# Substitutions in a minibinder against the UPF0235 protein GFC01_13000

The surface covered on the target, the bacterial UPF0235 protein GFC01_13000, consists mainly of its N-terminal strand and its C-terminal helix and tail. The binder, a 93-residue miniprotein, pairs its first strand with that target strand. Its third helix lies over the target's N-terminus, while its third strand and the preceding loop meet the target's helix and tail.

Target sequence: MFFLKEEEGAVTFKVRVQPRAAKNELAGLYGDALRIRLTAPPVEGEANEACRDFLARWLRVPRSQVAILSGHTGRDKLVRVKGVPARRVLTLVSGSD

Starting binder sequence: SNRKYVFVLSAENRRTIDRFIEERGVSREVVRLVAHNPRTGRSVIEVSRADARGFLAAIASYYAEERGAGRLSPTGDRFLASFVRILRYRLAQ

Predicted complex (target, then binder):
């Protein structure tokens, strides 16, 4: 079950990163996380920056407003995005297959 | 604070929550339906931080009773266990 926290104009949710993918894409819900596929290799700095870049583009915010709060070395990451209302994320996520 | 906890539910899990609300008399103001997507059947529910501890106590009690009575499908059991676990963890932060 996907979970999201909204507080002070920011949203916090889990992502599950699948590196070395053929393309960057949303891959639906996976348990309590949003699964994303990234072309970046499974190298901490590269995967993390690719994750931030993808979410920033998807949610139309500057990359500086996307933070990885935990899971920097793992595929399960906790992320926070400023300047996005929860309903924008939830409408898109609830529509994902 | 104005913290809110938001959950995306499948149609089946939404029915489990609705049954809990009806059987335990939980107010729809405590568990707010904020979106429904008819294409996917998914619903979005919201619980404010102010209501979350009371809601957690009620749904944890419901889960224990339904599980103990053998009234949960495997999907319903996994859903309620996960829901209770996630909410308990987040309220501890």
């Amino acid at each position: 079950m996907f979970f999201l926290k909204e507080e002070e104009g920011a949203v916090t949710f889990k992502v599950r990163v699948q590196p070395r993918a053929a393309k960057n894409e949303l891959a639906g819900l996976y348990g309590d996380a949003l699964r994303i596929r990234l072309t970046a290799p499974p190298v901490e700095g590269e995967a993390n920056e690719a994750c931030r870049d993808f979410l920033a583009r998807w949610l139309r915010v500057p990359r500086s407003q996307v933070a990885i709060l935990s899971g920097h070395t793992g595929r399960d990451k906790l992320v926070r995005v400023k300047g996005v209302p929860a309903r924008r994320v939830l409408t898109l996520v609830s529509g994902s297959d | 604070s104005n913290r809110k906890y938001v959950f995306v539910l499948s149609a089946e899990n939404r029915r489990t929550i609705d049954r809990f609300i009806e059987e335990r008399g939980v107010s729809r103001e405590v568990v707010r339906l904020v979106a429904h997507n008819p294409r996917t059947g998914r619903s979005v529910i919201e619980v404010s931080r102010a209501d979350a501890r009371g809601f957690l106590a009620a749904i944890a009690s419901y889960y224990a009773e339904e599980r103990g009575a053998g009234r949960l499908s495997p999907t319903g059991d996994r859903f309620l266990a996960s829901f209770v676990r996630i909410l308990r963890y987040r309220l501890a932060q």

All structures here are predicted, and each effect reflects a computed assessment of the interface rather than a measurement. Each mutant is made from, and compared with, the best design so far, called the incumbent.

## 1. p.Arg39Thr

The predicted effect of p.Arg39Thr is neutral, and the starting design remains the incumbent. From a binder loop, Arg39 forms a salt bridge with target Asp97 and a hydrogen bond to the backbone of target Gly95. The shorter, uncharged threonine keeps no stable contact. These polar links to the target's tail therefore seem to contribute little, perhaps because water competes well for them.

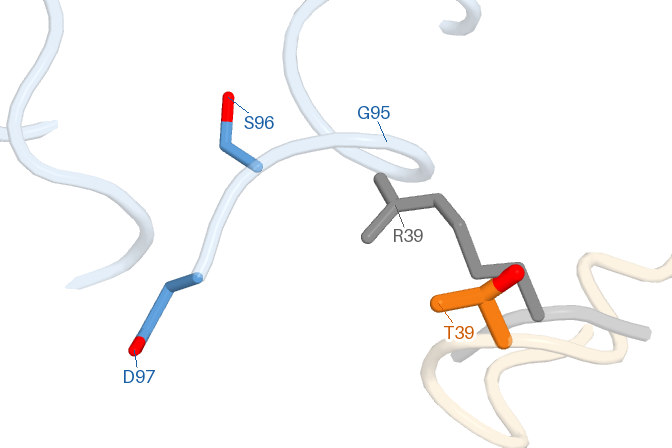
Close-up of p.Arg39Thr, with the old side chain in gray, the new one in orange, and target Gly95, Ser96 and Asp97 in blue. Here and below, any dashes link polar atoms that lie close in one sampled model; the description keeps to bonds found in a majority of the models.

## 2. p.Phe7Tyr

With p.Phe7Tyr, the modelled interface deteriorates. Phe7, in the binder's first strand, rests against target Met1 and Phe3, a nonpolar setting that suits a plain aromatic ring. The mutant cannot be placed reliably on the target, so there are no new contacts to interpret. One possibility is that the added hydroxyl is costly to bury among these hydrophobic groups.

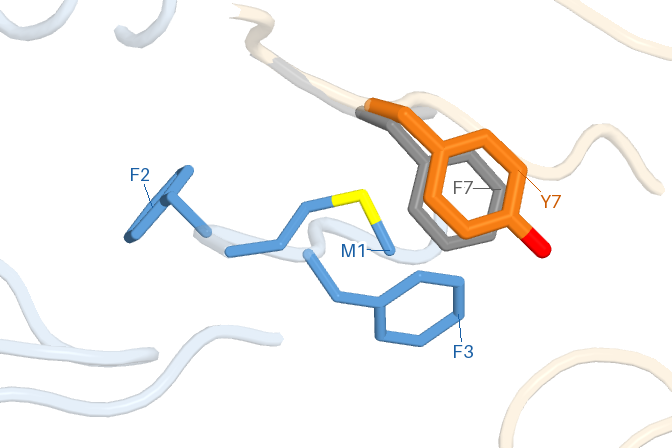
The p.Phe7Tyr substitution beside target Met1, Phe2 and Phe3.

## 3. p.Leu9Arg

The substitution p.Leu9Arg has a negative predicted effect. Leu9 lies further along the same binder strand, against target Met1. With arginine there, the binding geometry is again uncertain, and any explanation is tentative. A long, charged side chain is plausibly a poorer partner for methionine than leucine is.

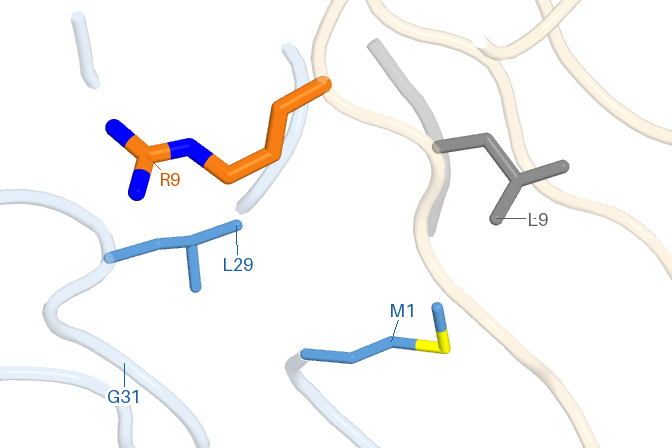
The site of p.Leu9Arg, with target Met1, Leu29 and Gly31.

## 4. p.Arg42Tyr

Introducing p.Arg42Tyr leaves the modelled interface about as good as before. Arg42, on the binder's third strand, hydrogen-bonds to the backbone of target Val93 and Ser96 and lies against Ser94. Tyrosine gives these up and settles against target Leu29. Hydrophobic contact may roughly repay the lost polar interactions, but the substitution is not retained.

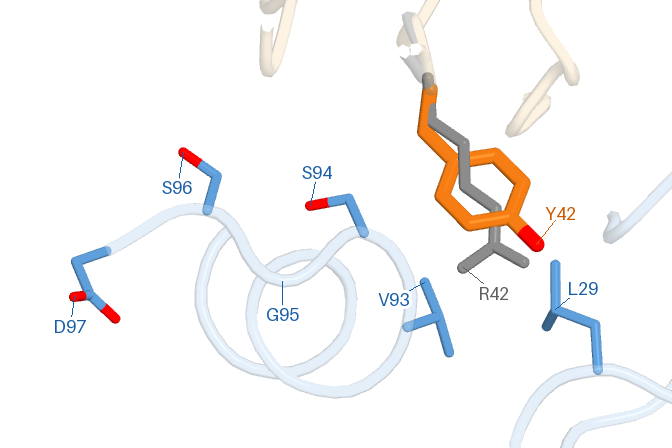
A view of p.Arg42Tyr with target Leu29 and the stretch from Val93 to Asp97.

## 5. p.Ala35Ile

With p.Ala35Ile, the modelled interface improves, and this mutant becomes the incumbent. Ala35, on the binder's second strand, has no persistent contact with the target, whereas isoleucine reaches Arg87 and Leu90 on the target helix. Binder Asn37 also comes to rest on target Ser94. The larger side chain probably fills a gap, meeting both the leucine and the aliphatic stem of the arginine.

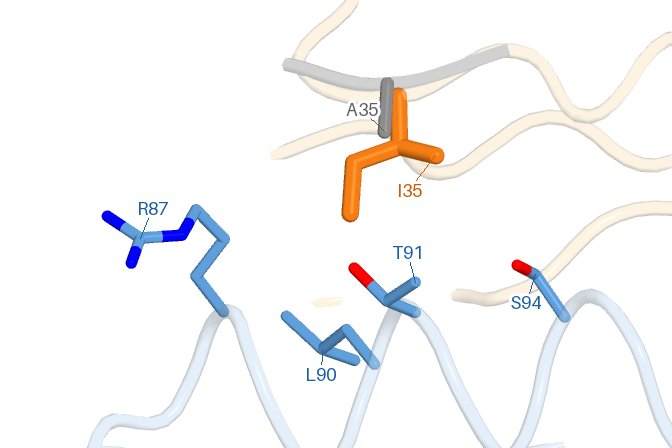
Target Arg87, Leu90, Thr91 and Ser94 around the binder substitution p.Ala35Ile.

## 6. p.Val8Leu

For p.Val8Leu, the predicted effect is negative. Both residues keep the first strand's main-chain hydrogen bonding to target Phe2 and touch target Phe2 and Ser94. Leucine also reaches target Val93, but binder Arg42 loses the contact with target Leu29 and the hydrogen bond to the Ser94 backbone that it has in the incumbent. The extra bulk may crowd this junction, so an added contact is not necessarily a gain.

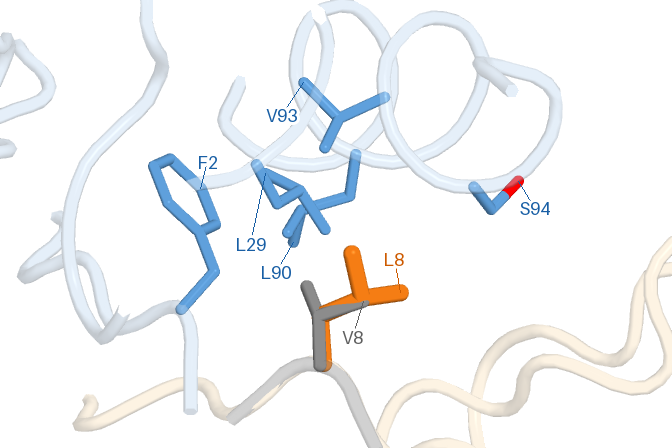
Close-up of p.Val8Leu among target Phe2, Leu29, Leu90, Val93 and Ser94.

## 7. p.Ile86Asn

The substitution p.Ile86Asn makes no appreciable predicted difference and is not carried forward. Ile86, in the binder's third helix, leans on target Phe3, while asparagine only grazes target Met1. This hydrophobic contact appears dispensable, possibly because binder Tyr5, Phe7 and Arg90 also cover the same ring.

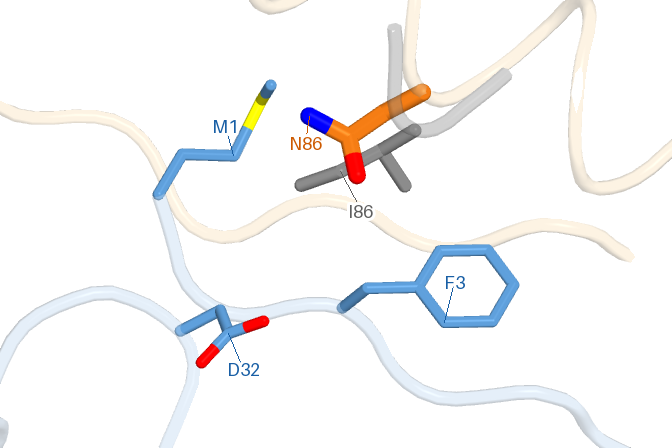
The p.Ile86Asn substitution with target Met1, Phe3 and Asp32.

## 8. p.Ser1Asp

The modelled interface neither improves nor deteriorates with p.Ser1Asp, so serine stays. In the incumbent, this first binder residue touches target Glu8; aspartate has no lasting partner. An acid would not be expected to favor a glutamate neighbor, but a chain end can probably move away at little cost.

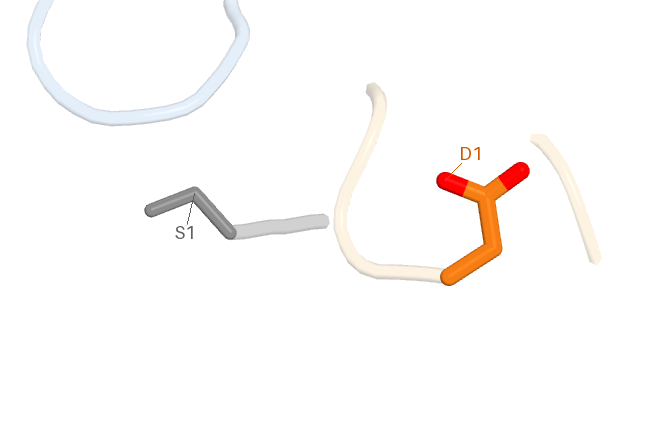
Close-up of p.Ser1Asp, with the old binder superposed on the new pose and no target residue near enough to draw.

## 9. p.Arg3Thr

The predicted effect of p.Arg3Thr is strongly positive, and it joins Ile35 in a new incumbent. Arg3, in the loop before the binder's first strand, forms a salt bridge with target Glu7 but also brings its positive charge close to target Lys5. Threonine fits against both residues, and binder Tyr5 picks up contact with Lys5 too. Relief of repulsion, together with a closer fit, likely outweighs the lost salt bridge.

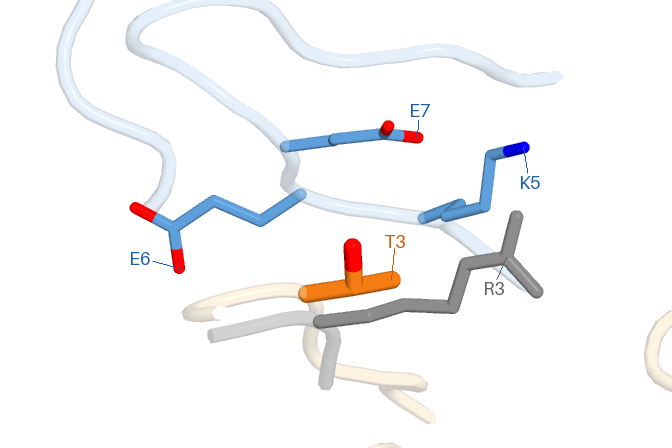
The site of p.Arg3Thr alongside target Lys5, Glu6 and Glu7.

## 10. p.Phe7Leu

Under p.Phe7Leu, the modelled interface deteriorates. Leucine still contacts target Met1 and Phe3, but the surrounding packing shifts: binder Phe79 loses Met1, and binder Ile86 gains it. Since tyrosine also fares worse here, the position seems to need both the shape of phenylalanine and its wholly nonpolar character.

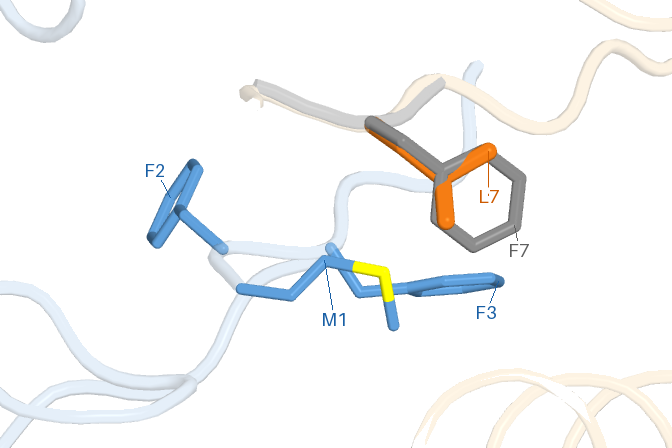
A view of p.Phe7Leu with target Met1, Phe2 and Phe3.

## 11. p.Ile35Val

The substitution p.Ile35Val has a large negative predicted effect. Where isoleucine sits against target Arg87 and Leu90, valine merely brushes Arg87, Thr91 and Ser94. Both side chains are hydrophobic and well suited to a strand, so the difference is probably reach. That reading also fits the original alanine, which falls short of the target helix.

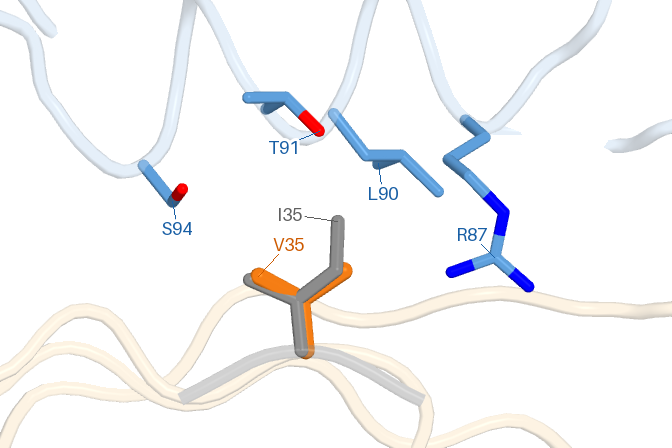
Close-up of p.Ile35Val facing target Arg87, Leu90, Thr91 and Ser94.

## 12. p.Val44Met

With p.Val44Met, the modelled interface deteriorates sharply. Val44, on the binder's third strand, touches target Leu90, and methionine extends this contact to Ser94. However, binder Thr40 loses its hydrogen bond to the Ser94 backbone and its contact with target Gly95, and binder Arg39 loses its salt bridge to target Asp97. The longer side chain may wedge the loop away from the tail. The salt bridge alone is an unlikely cause, given the neutral result of p.Arg39Thr.

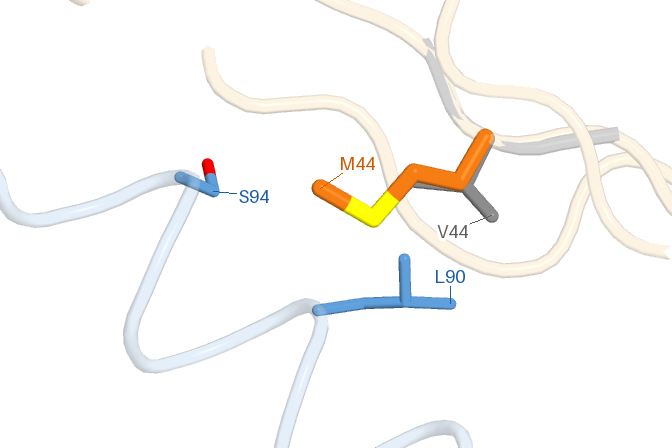
The p.Val44Met substitution next to target Leu90 and Ser94.

## 13. p.Tyr5Ile

For p.Tyr5Ile, the predicted effect is strongly negative. Binder Tyr5 lies across target Phe3 and Lys5, which project from the same face of the partner strand. Isoleucine loses both and makes only glancing contact with target Leu4. A broad ring can presumably span the phenylalanine and the lysine's hydrocarbon stem in a way that a compact, branched side chain cannot.

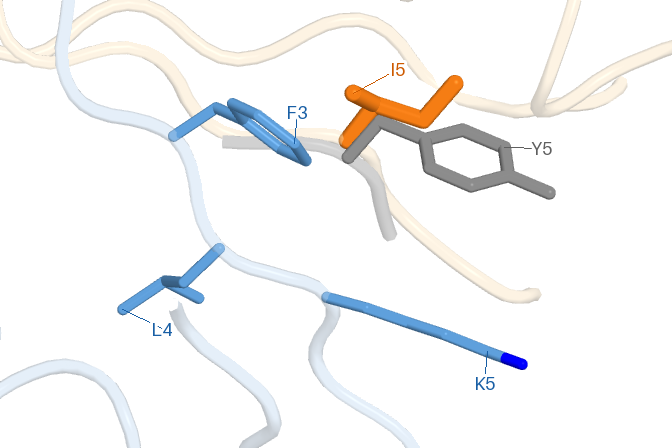
Target Phe3, Leu4 and Lys5 at the site of binder p.Tyr5Ile.

## 14. p.Lys4Arg

The predicted effect of p.Lys4Arg is negligible, and lysine is kept. Either residue pairs with target Glu6 through main-chain hydrogen bonding at the start of the binder's first strand. Because that interaction does not involve the side chain, and the charge is conserved, there is little reason to expect a change.

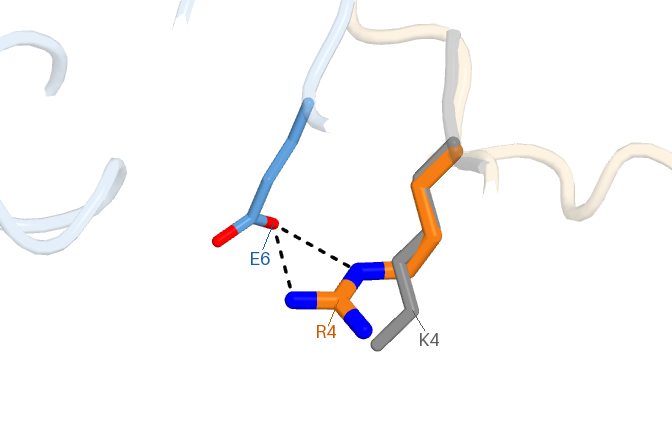
Close-up of p.Lys4Arg opposite target Glu6.

## 15. p.Val6Tyr

With p.Val6Tyr, the modelled interface improves greatly, and the mutant takes over as incumbent. Tyrosine preserves valine's backbone pairing with target Leu4 and its packing against target Leu4 and Leu90. It also reaches Ala86 on the target helix and hydrogen-bonds to target Glu6, while binder Glu46 no longer sits close to that like-charged residue. The ring seems suited to bridging strand and helix, with a polar partner available at the rim. Packing, hydrogen bonding and reduced repulsion arrive together, so their shares cannot be separated.

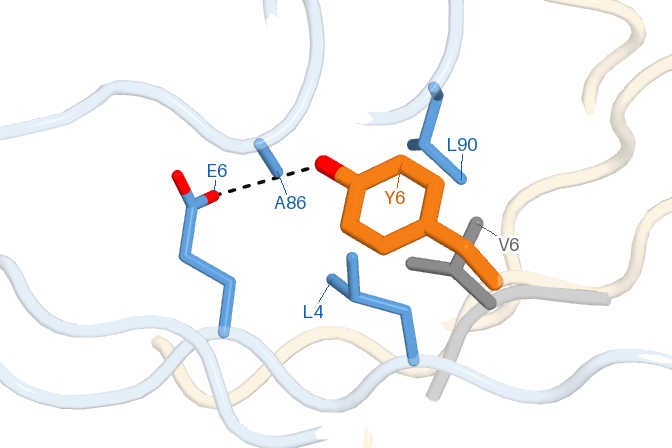
The p.Val6Tyr substitution among target Leu4, Glu6, Ala86 and Leu90.

## 16. p.Phe79Leu

After p.Phe79Leu, the modelled interface holds about level, and the incumbent stands. Phenylalanine and leucine both contact target Met1 from the binder's third helix. Unlike binder position 7, this site appears to be served adequately by either an aromatic or an aliphatic side chain.

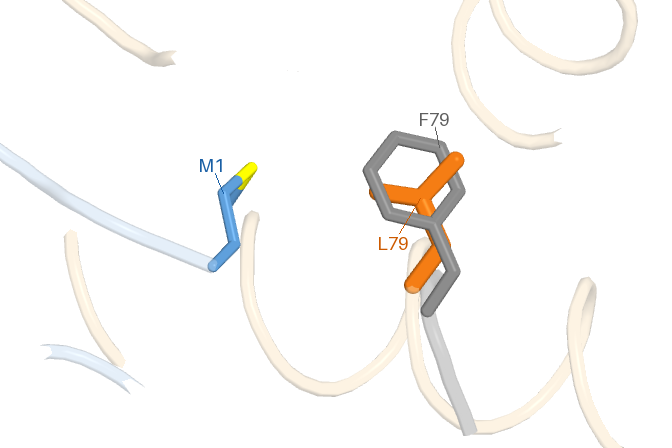
A view of p.Phe79Leu with target Met1.

## The resulting design

The best design overall carries p.Arg3Thr, p.Val6Tyr and p.Ala35Ile. Its interface is predicted with confidence and is computed to be far better than that of the starting binder.

Final binder sequence: SNTKYYFVLSAENRRTIDRFIEERGVSREVVRLVIHNPRTGRSVIEVSRADARGFLAAIASYYAEERGAGRLSPTGDRFLASFVRILRYRLAQ

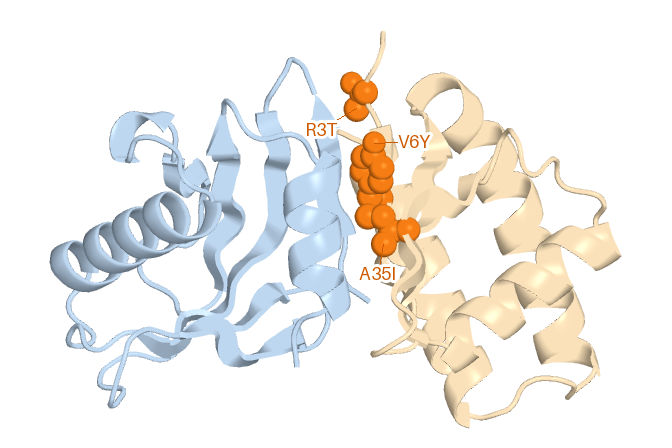
The whole final complex, with the target in pale blue, the binder in pale orange, and the side chains that differ from the start as orange spheres.

## What this target wants from a binder

The predictions favor a binder strand whose positions 4, 6 and 8 pair through the backbone with target Glu6, Leu4 and Phe2. On one face of that strand, they favor Tyr5, Phe7 and Leu9 covering target Met1, Phe3 and Lys5. On the other, they favor tyrosine at position 6, reaching the target helix and Glu6, and a compact valine at position 8. Just before the strand, a small, neutral threonine at position 3 suits the mixed charges of target Lys5 and Glu7.

Around target Leu90, size appears decisive: binder position 35 does best with the reach of isoleucine, whereas position 44 does better with valine than with methionine. Binder positions 1, 4, 39, 42, 79 and 86 each tolerate the one alternative tried, even where it removes a salt bridge or hydrogen bonds.

The models argue against arginine at binder positions 3 and 9, losing the rings at 5 and 7, adding a hydroxyl at 7, shortening 35, and lengthening 8 or 44. Predicted binding benefits most from side chains that match the space between the target's strand and helix and keep like charges apart.